User: The target is the putative restriction endonuclease domain-containing protein from Rhodoplanes elegans.
Target sequence: MTTRCSVQMDRAAFLAWAERQEENHEFVHGNVVRLAPRTRGHALIAFDLFRALDGRVDHDIWTVLPKFGIDVGPSTIRFPDIVVDPADGPTTDRTATAPVFLAEVMSPSSERIDLGDKAAEDLTLPSLGTYLVVAHDEVKVWV
Starting minibinder: DDFDDDDIIRLLRDRRSLPALERLARSTFRLVYRRLRRNGDPDANLEVAVIVRVKDDDGRIRIEYFVVRPWNDDDGRVGIEYFSYVDDDDDRRR

This is the structural model for those sequences.
């Protein structure tokens, strides 16, 4: 089922609109795409990764941002689970200035993973050196 | 292996090496696997990939990545697979 709406927006309109929404969205080629809610397992893994990274960077140089926007192109903004950006960006920024490292936790039970295609698109960012992906199926105990 | 400080520092300073990327993938796998086991999910399908974009000696852009997953033949061991392909090529001609 597609969550795309037919409404085209520019970047500024999207950011202003998204600020007023309760649900998470991405901006993909000018279209608003609603994101599925995250599971508890996803949240726990993302937090562990965040804590591990945040405990290891020099915060005078780098900042670790959870679920923060990156501009992949003039009409595409993604929100990876973890973004490492230079520490000196203005606090009013809505997207990273020069992200160097991304991490994303994925649930393959609801999506197919094409690591090559996704990584290639995001890695067109000139600042970005490394993309870390954790793909996890949550195995539920039947009750 | 602890989530290695030296590898993270190198990666953030854009000093990527294949051994450092492999170590990051392995340590991330162990960190997440331990979390999943503690929450009663020891048989979870877990894959960790570290992906980079590199420029080779010929000036071509390549995507390099390591994938870490459970090793089928042995309890607690992991397998590592390495992939490499040309970034700009939708055709097989190149």
């Amino acid at each position: 089922m597609t969550t795309r709406c037919s409404v085209q927006m520019d970047r500024a309109a999207f950011l202003a609109w998204a600020e007023r929404q309760e649900e998470n969205h991405e901006f993909v080629h000018g279209n608003v795409v609603r994101l599925a809610p995250r599971t508890r397992g996803h949240a726990l893994i993302a937090f562990d990764l965040f804590r591990a990274l945040d405990g290891r960077v020099d915060h005078d140089i780098w900042t670790v941002l959870p679920k923060f926007g990156i501009d992949v192109g003039p009409s595409t903004i993604r929100f990876p689970d973890i973004v490492v950006d230079p520490a000196d960006g203005p606090t009013t920024d809505r997207t990273a200035t020069a992200p160097v490292f991304l991490a994303e936790v994925m649930s393959p039970s609801s999506e197919r993973i094409d690591l090559g295609d996704k990584a290639a698109e995001d890695l067109t960012l000139p600042s970005l050196g490394t993309y870390l992906v954790v793909a996890h199926d949550e195995v539920k105990v039947w009750v | 292996d602890d989530f290695d400080d030296d590898d993270i520092i190198r990666l953030l300073r854009d000093r990527r090496s294949l051994p450092a990327l492999e170590r990051l993938a392995r340590s991330t796998f162990r960190l997440v696997y331990r979390r999943l086991r503690r929450n009663g999910d020891p048989d979870a399908n877990l894959e960790v990939a570290v992906i980079v974009r590199v420029k080779d000696d010929d000036g071509r852009i390549r995507i390099e990545y390591f994938v870490v997953r459970p090793w089928n033949d042995d309890d607690g061991r992991v397998g590592i697979e390495y992939f490499s392909y040309v970034d700009d090529d939708d055709d097989r001609r190149r």

Expert: None of these binders has been made or tested, so all structures and binding effects are predictions.

User: What happens with binder swaps L to A at position 12 and I to T at position 63?

Expert: The step is computed to be unfavorable. In helix 1, L12 rests against target V57, W62, V84 and F101, whereas alanine only grazes target T130. Strand 2 also loses a faint touch on target L123. Uncovering the hydrophobic patch is probably the greater cost.

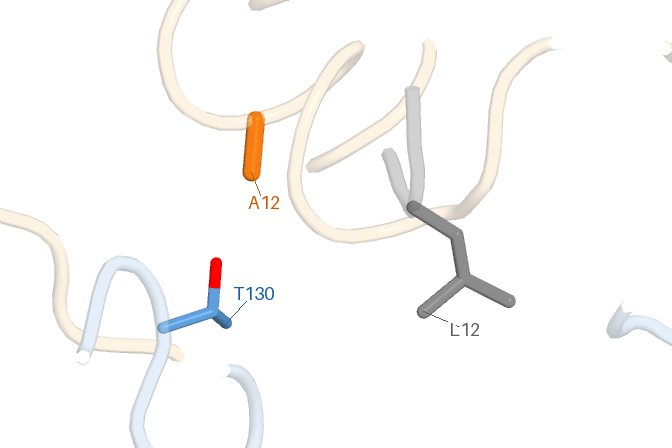
L to A at position 12 near target T130, with the old side chain gray, the new one orange and target residues blue. Each close-up shows one of several predicted models, with close polar atoms joined by dashes; the discussion ignores those that don't recur across predictions.

User: What about R to H at position 35, L to H at position 36 and D to M at position 41?

Expert: These are computed to be unfavorable. In helix 2, R35 trades its salt bridge with target D48 for a histidine hydrogen bond, likely a weaker link. H36 settles against target I45, while loop residue M41 only brushes target E138.

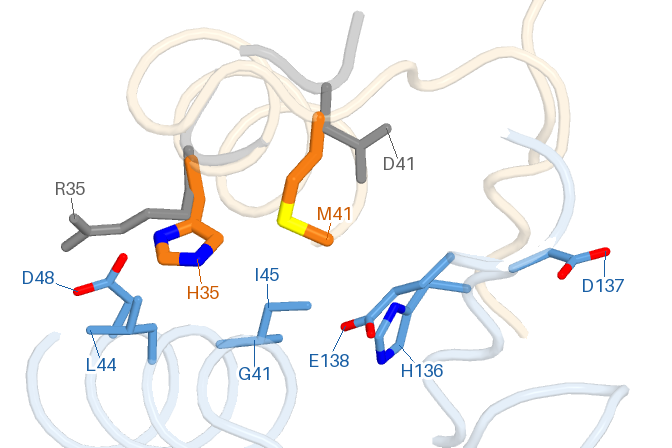
R to H at position 35 and D to M at position 41, with target L44, D48 and E138.

User: And L to A at position 31 with R to E at position 53?

Expert: The pair is computed to be strongly unfavorable. Originally, helix 2's L31 leans on target D48, and strand 1's R53 hydrogen-bonds to target L123's backbone, which glutamate's side chain cannot do. No reliable complex emerges, leaving the cause uncertain.

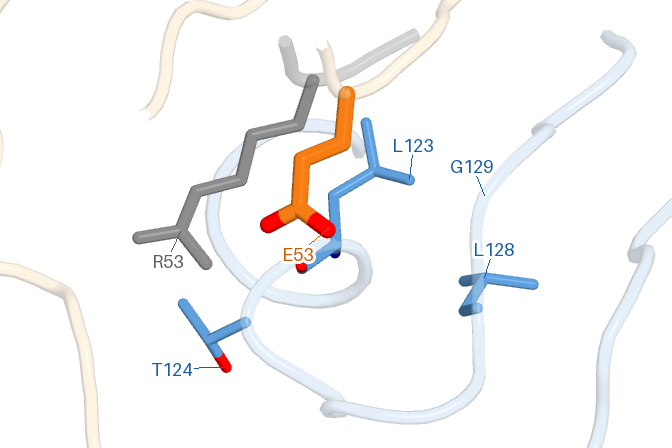
R to E at position 53, with target L123 and G129.

User: Next, V to W at position 32, D to H at position 41 and R to M at position 53?

Expert: This step is computed to be highly unfavorable, with no trustworthy placement of the binder. Helix 2's V32 fits against target I45 and V134, where tryptophan may be too bulky. Methionine also lacks R53's hydrogen-bonding group, while D41 has little contact to lose.

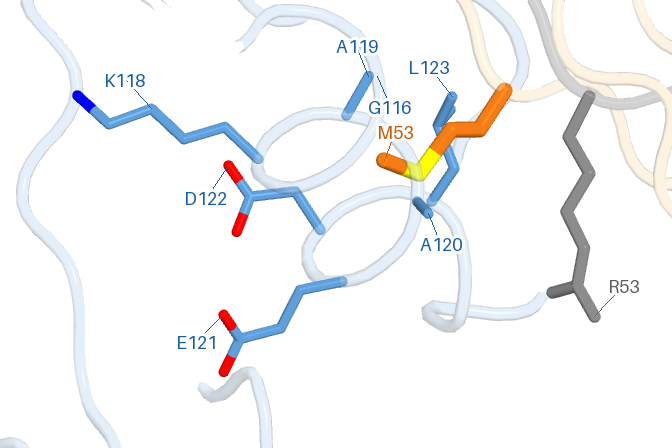
R to M at position 53, overlaid on the earlier pose near target A119 and L123.

User: How about L to V at position 36, D to E at position 41 and R to H at position 53?

Expert: The computed effect is roughly neutral, so the start remains the running best. Positions 36 and 41 contribute little either way. The binder shifts, and H53 lies against target A119 and Y131, hydrogen-bonding to the latter's backbone. Arginine thus seems replaceable here.

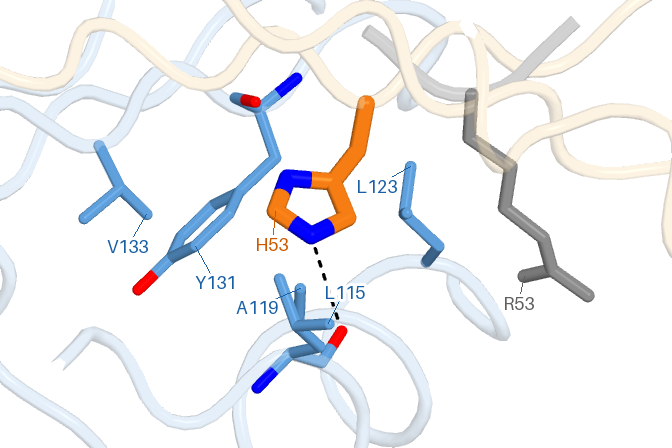
R to H at position 53, with target A119 and Y131.

User: What do E to W at position 47 and I to Y at position 63 do?

Expert: They are computed to be very unfavorable. Strand 1's E47 pairs its backbone with target A135, and I63 skims target L123. Large rings might crowd these sites, but the new complex is too uncertain to tell.

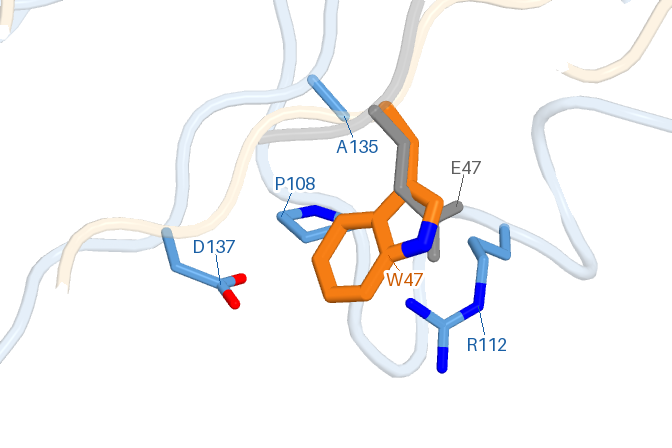
E to W at position 47, with target R112 and A135.

User: And D to N at position 14 with D to V at position 87?

Expert: Essentially no change is computed. Helix 1 loses a glancing contact with target G129, and loop position 87 makes no lasting contact before or after. Both charges appear dispensable.

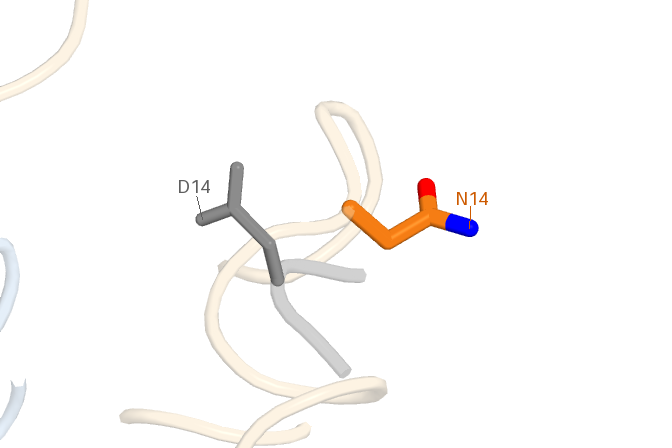
D to N at position 14, with no target residue close enough to show.

User: What about L to I at position 24 and V to P at position 52?

Expert: That combination is computed to be sharply unfavorable. Helix 2 loses L24's contact with target F101, and P52 only grazes target T130, which valine rests on. Proline also lacks a backbone NH and may distort strand 1, which pairs with the target's sheet.

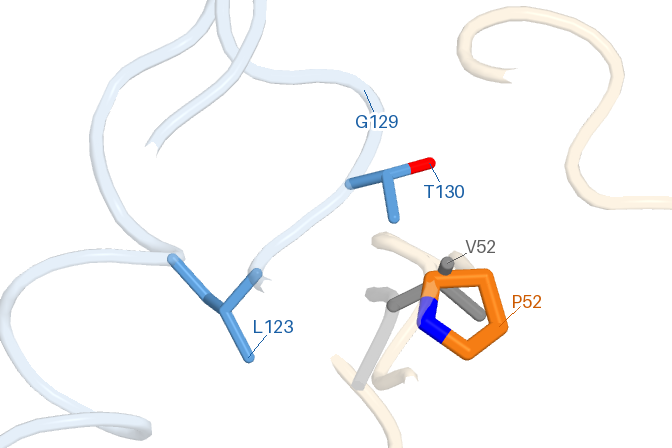
V to P at position 52, with target L123, G129 and T130.

User: Now S to Y at position 27 and A to V at position 49?

Expert: This step is computed to be favorable and becomes the running best. Helix 2's serine has no stable contact, but tyrosine reaches target A52 and R56, hydrogen-bonding to the arginine. V49 keeps the backbone bond to target V133, and valine suits strands. Either swap could contribute.

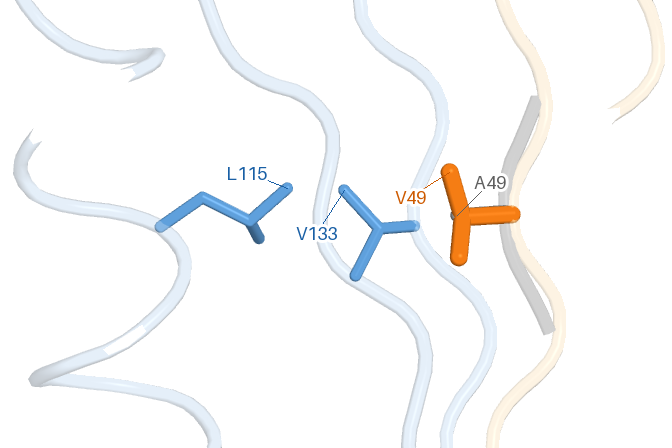
A to V at position 49, with target L115 and V133.

User: What follows from F to E at position 3, L to E at position 12 and V to W at position 50?

Expert: The result is computed to be strongly unfavorable. Loop position 3 lets go of target R56, and E12 leaves the hydrophobic patch, a poor home for a charge. The binder shifts, and strand 1's W50 meets target F101, T130 and L132, apparently without compensating.

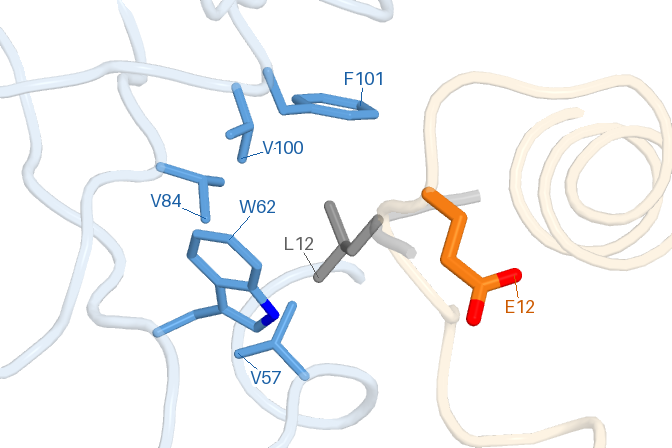
L to E at position 12, with target V57, W62, V84 and F101.

User: And V to M at position 32 with N to E at position 45?

Expert: Together they are computed to be very unfavorable. M32 adds target L49 to valine's contacts, though its length may strain the fit. Loop residue E45 gains a backbone bond to target D137 but sits near target E138, suggesting charge repulsion.

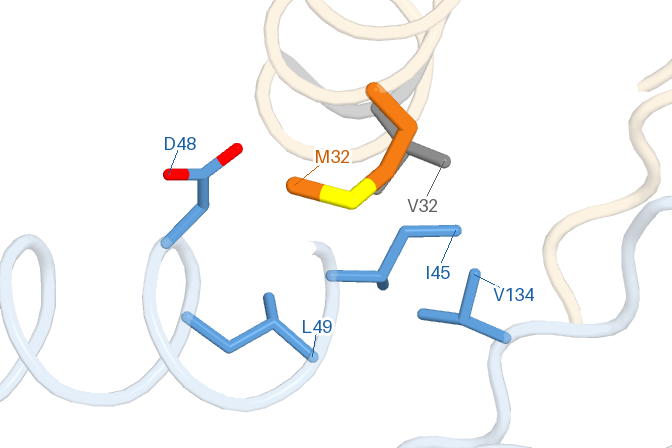
V to M at position 32, with target I45, L49 and V134.

User: How do L to F at position 46, E to A at position 47 and I to F at position 51 fare?

Expert: These strand 1 swaps are computed to be favorable and join the running best. F51 keeps target L123 and Y131 and adds L115, A119 and V141, plausibly filling that hydrophobic pocket better. F46 remains peripheral. A47 gives up a salt bridge with target R112 but retains its backbone pairing. No swap can be credited separately.

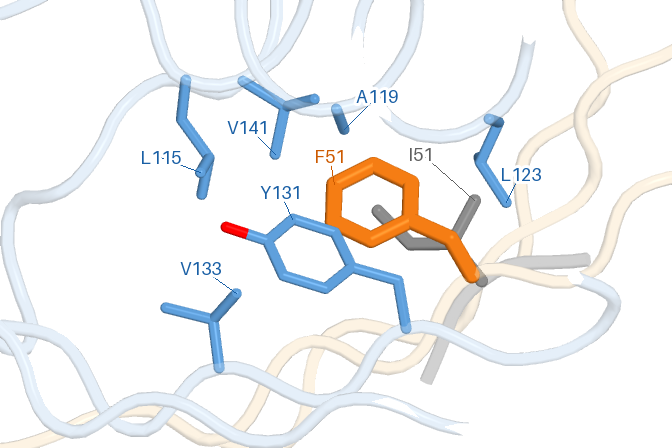
I to F at position 51, with target L115, A119, L123, Y131 and V141.

User: Then A to L at position 47 and Y to E at position 85?

Expert: This is computed to be unfavorable. Leucine merely keeps the backbone bond to target A135. Strand 3 loses Y85's contact with target W142, and binder F51 slips off target V141, so reduced hydrophobic packing may be responsible.

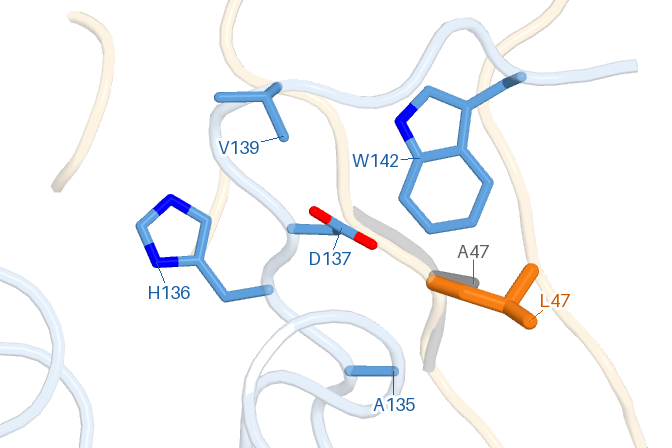
A to L at position 47, with target A135 and W142.

User: What about L to F at position 24, N to P at position 45 and P to T at position 70?

Expert: The trio is computed to be unfavorable. F24 adds target L53 to its partners F101 and L132, but binder L12 loses target W62 and V84, perhaps displaced by the ring. P45 still meets target D137, while strand 2's T70 loses a light touch there.

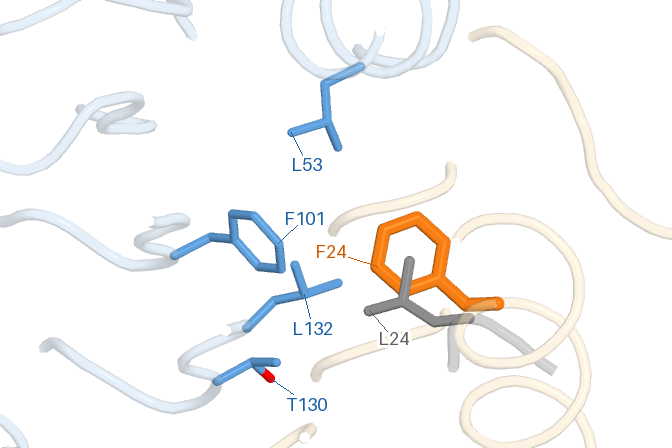
L to F at position 24, with target L53, F101 and L132.

User: And N to P at position 45 with R to L at position 93?

Expert: The computed outcome is about level. P45 lies against target H136 and D137, and L93 in the tail reaches target W142, without evident benefit. Proline seems tolerated, pointing to the other swaps in the previous step.

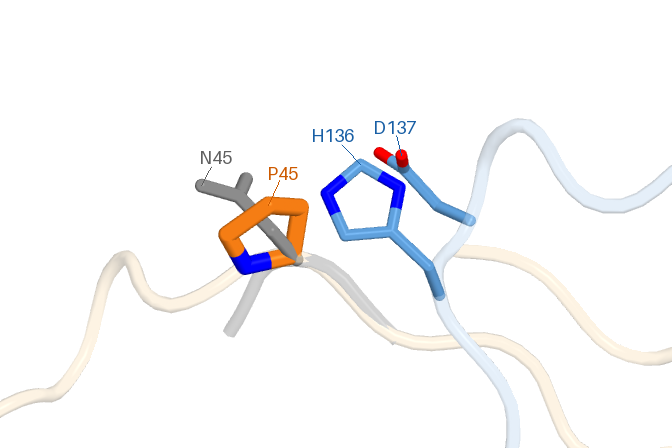
N to P at position 45, with target H136 and D137.

User: Next, T to V at position 28, V to Y at position 52 and R to F at position 92?

Expert: These are computed to be about neutral and are not kept. Helix 2's V28, similar in shape to threonine, holds target L132 and adds L49. Y52 only brushes target G129, and the tail's position 92 stays free. Binder L12 loses some packing, possibly offsetting any gain.

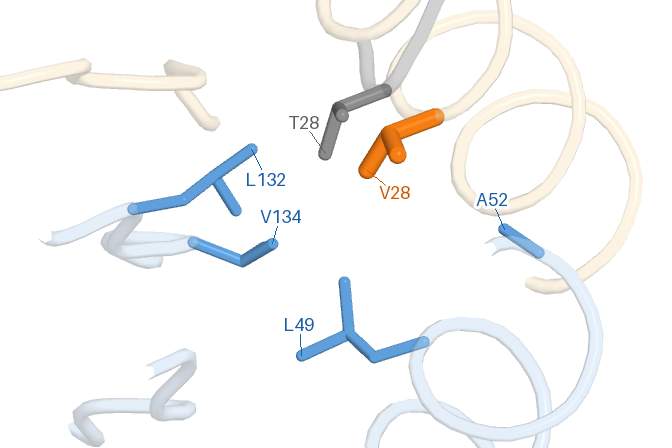
T to V at position 28, with target L49 and L132.

User: What of V to W at position 49, V to Q at position 50 and I to L at position 63?

Expert: They are computed to be unfavorable. W49 keeps target L115 but loses V141, and L63 keeps target A120 but loses L123. Q50 gains a hydrogen bond to target T130. The branched originals may simply fit this hydrophobic surface better.

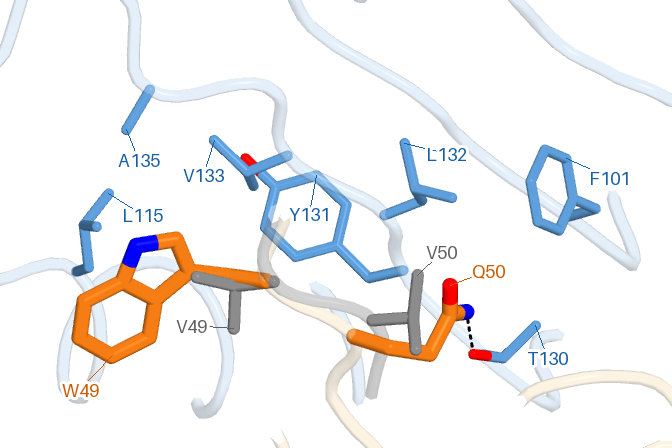
V to W at position 49 and V to Q at position 50, with target L115, T130 and L132.

User: And R to V at position 13, L to V at position 24 and A to Q at position 47?

Expert: The step is computed to be unfavorable, despite Q47's new hydrogen bonds to the backbone of target H136 and V139. The shorter V24 loses target F101 and scarcely reaches L132, a plausible cost. Helix 1's V13 drops faint contacts with target I61 and W62.

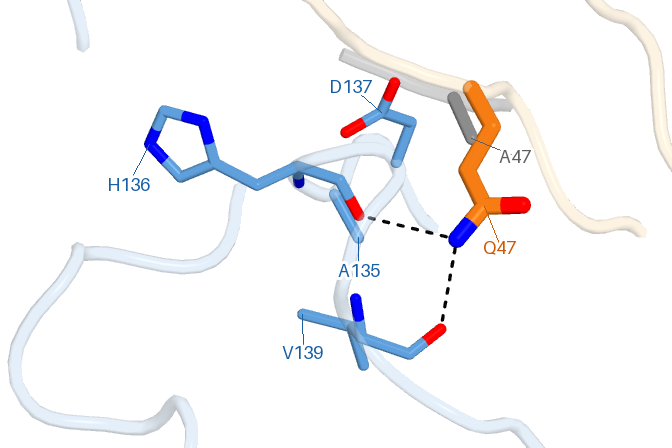
A to Q at position 47, with target A135, H136 and V139.

User: What about L to K at position 12, N to D at position 45 and R to K at position 94?

Expert: This set is computed to be unfavorable. K12 abandons the hydrophobic patch, and D45 gains a backbone bond to target D137 but brings like charges together. Both plausibly hurt. The tail's position 94 stays unengaged.

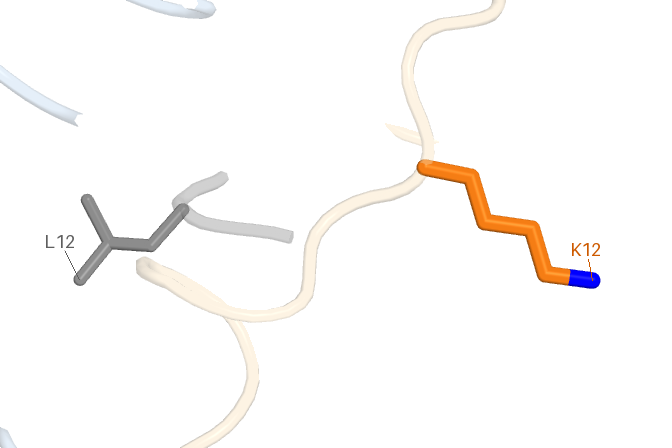
L to K at position 12, with no target residue close enough to show.

User: Which design is best overall?

Expert: The one carrying Y27, F46, A47, V49 and F51. It is predicted to bind better than the start, with a confidently modelled interface.
Final sequence: DDFDDDDIIRLLRDRRSLPALERLARYTFRLVYRRLRRNGDPDANFAVVVFVRVKDDDGRIRIEYFVVRPWNDDDGRVGIEYFSYVDDDDDRRR

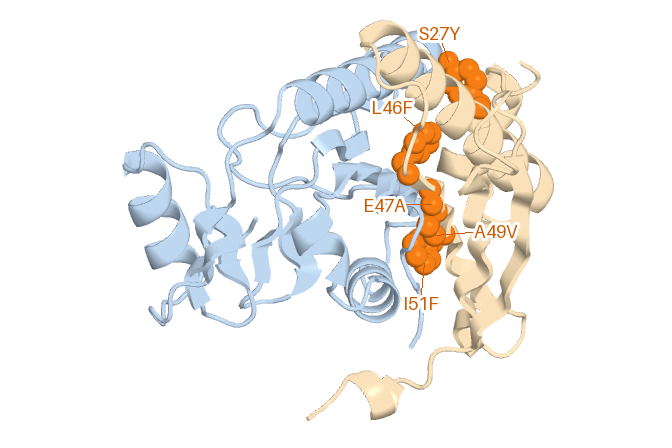
The final complex, with the target pale blue, the binder pale orange and changed side chains as orange spheres.

User: What does this target want from a binder?

Expert: The predictions favor a strand whose positions 47, 49 and 51 pair with the backbone of target A135, V133 and Y131. They favor a small residue at 47, valine at 49, and phenylalanine at 51 for the pocket around target L115 and L123.

On the binder's helices, they favor L12 and L24 over the hydrophobic patch around target F101, a compact V32 against target I45 and V134, Y27 beside target R56, and R35 opposite target D48. Position 53 accepts arginine or histidine, both hydrogen-bond donors, and Y85 covers target W142.

They disfavor small or charged residues at 12, bulk at 32, proline at 52, and acids at 45 near target D137 and E138. Because the swaps come in groups, each preference is an inference.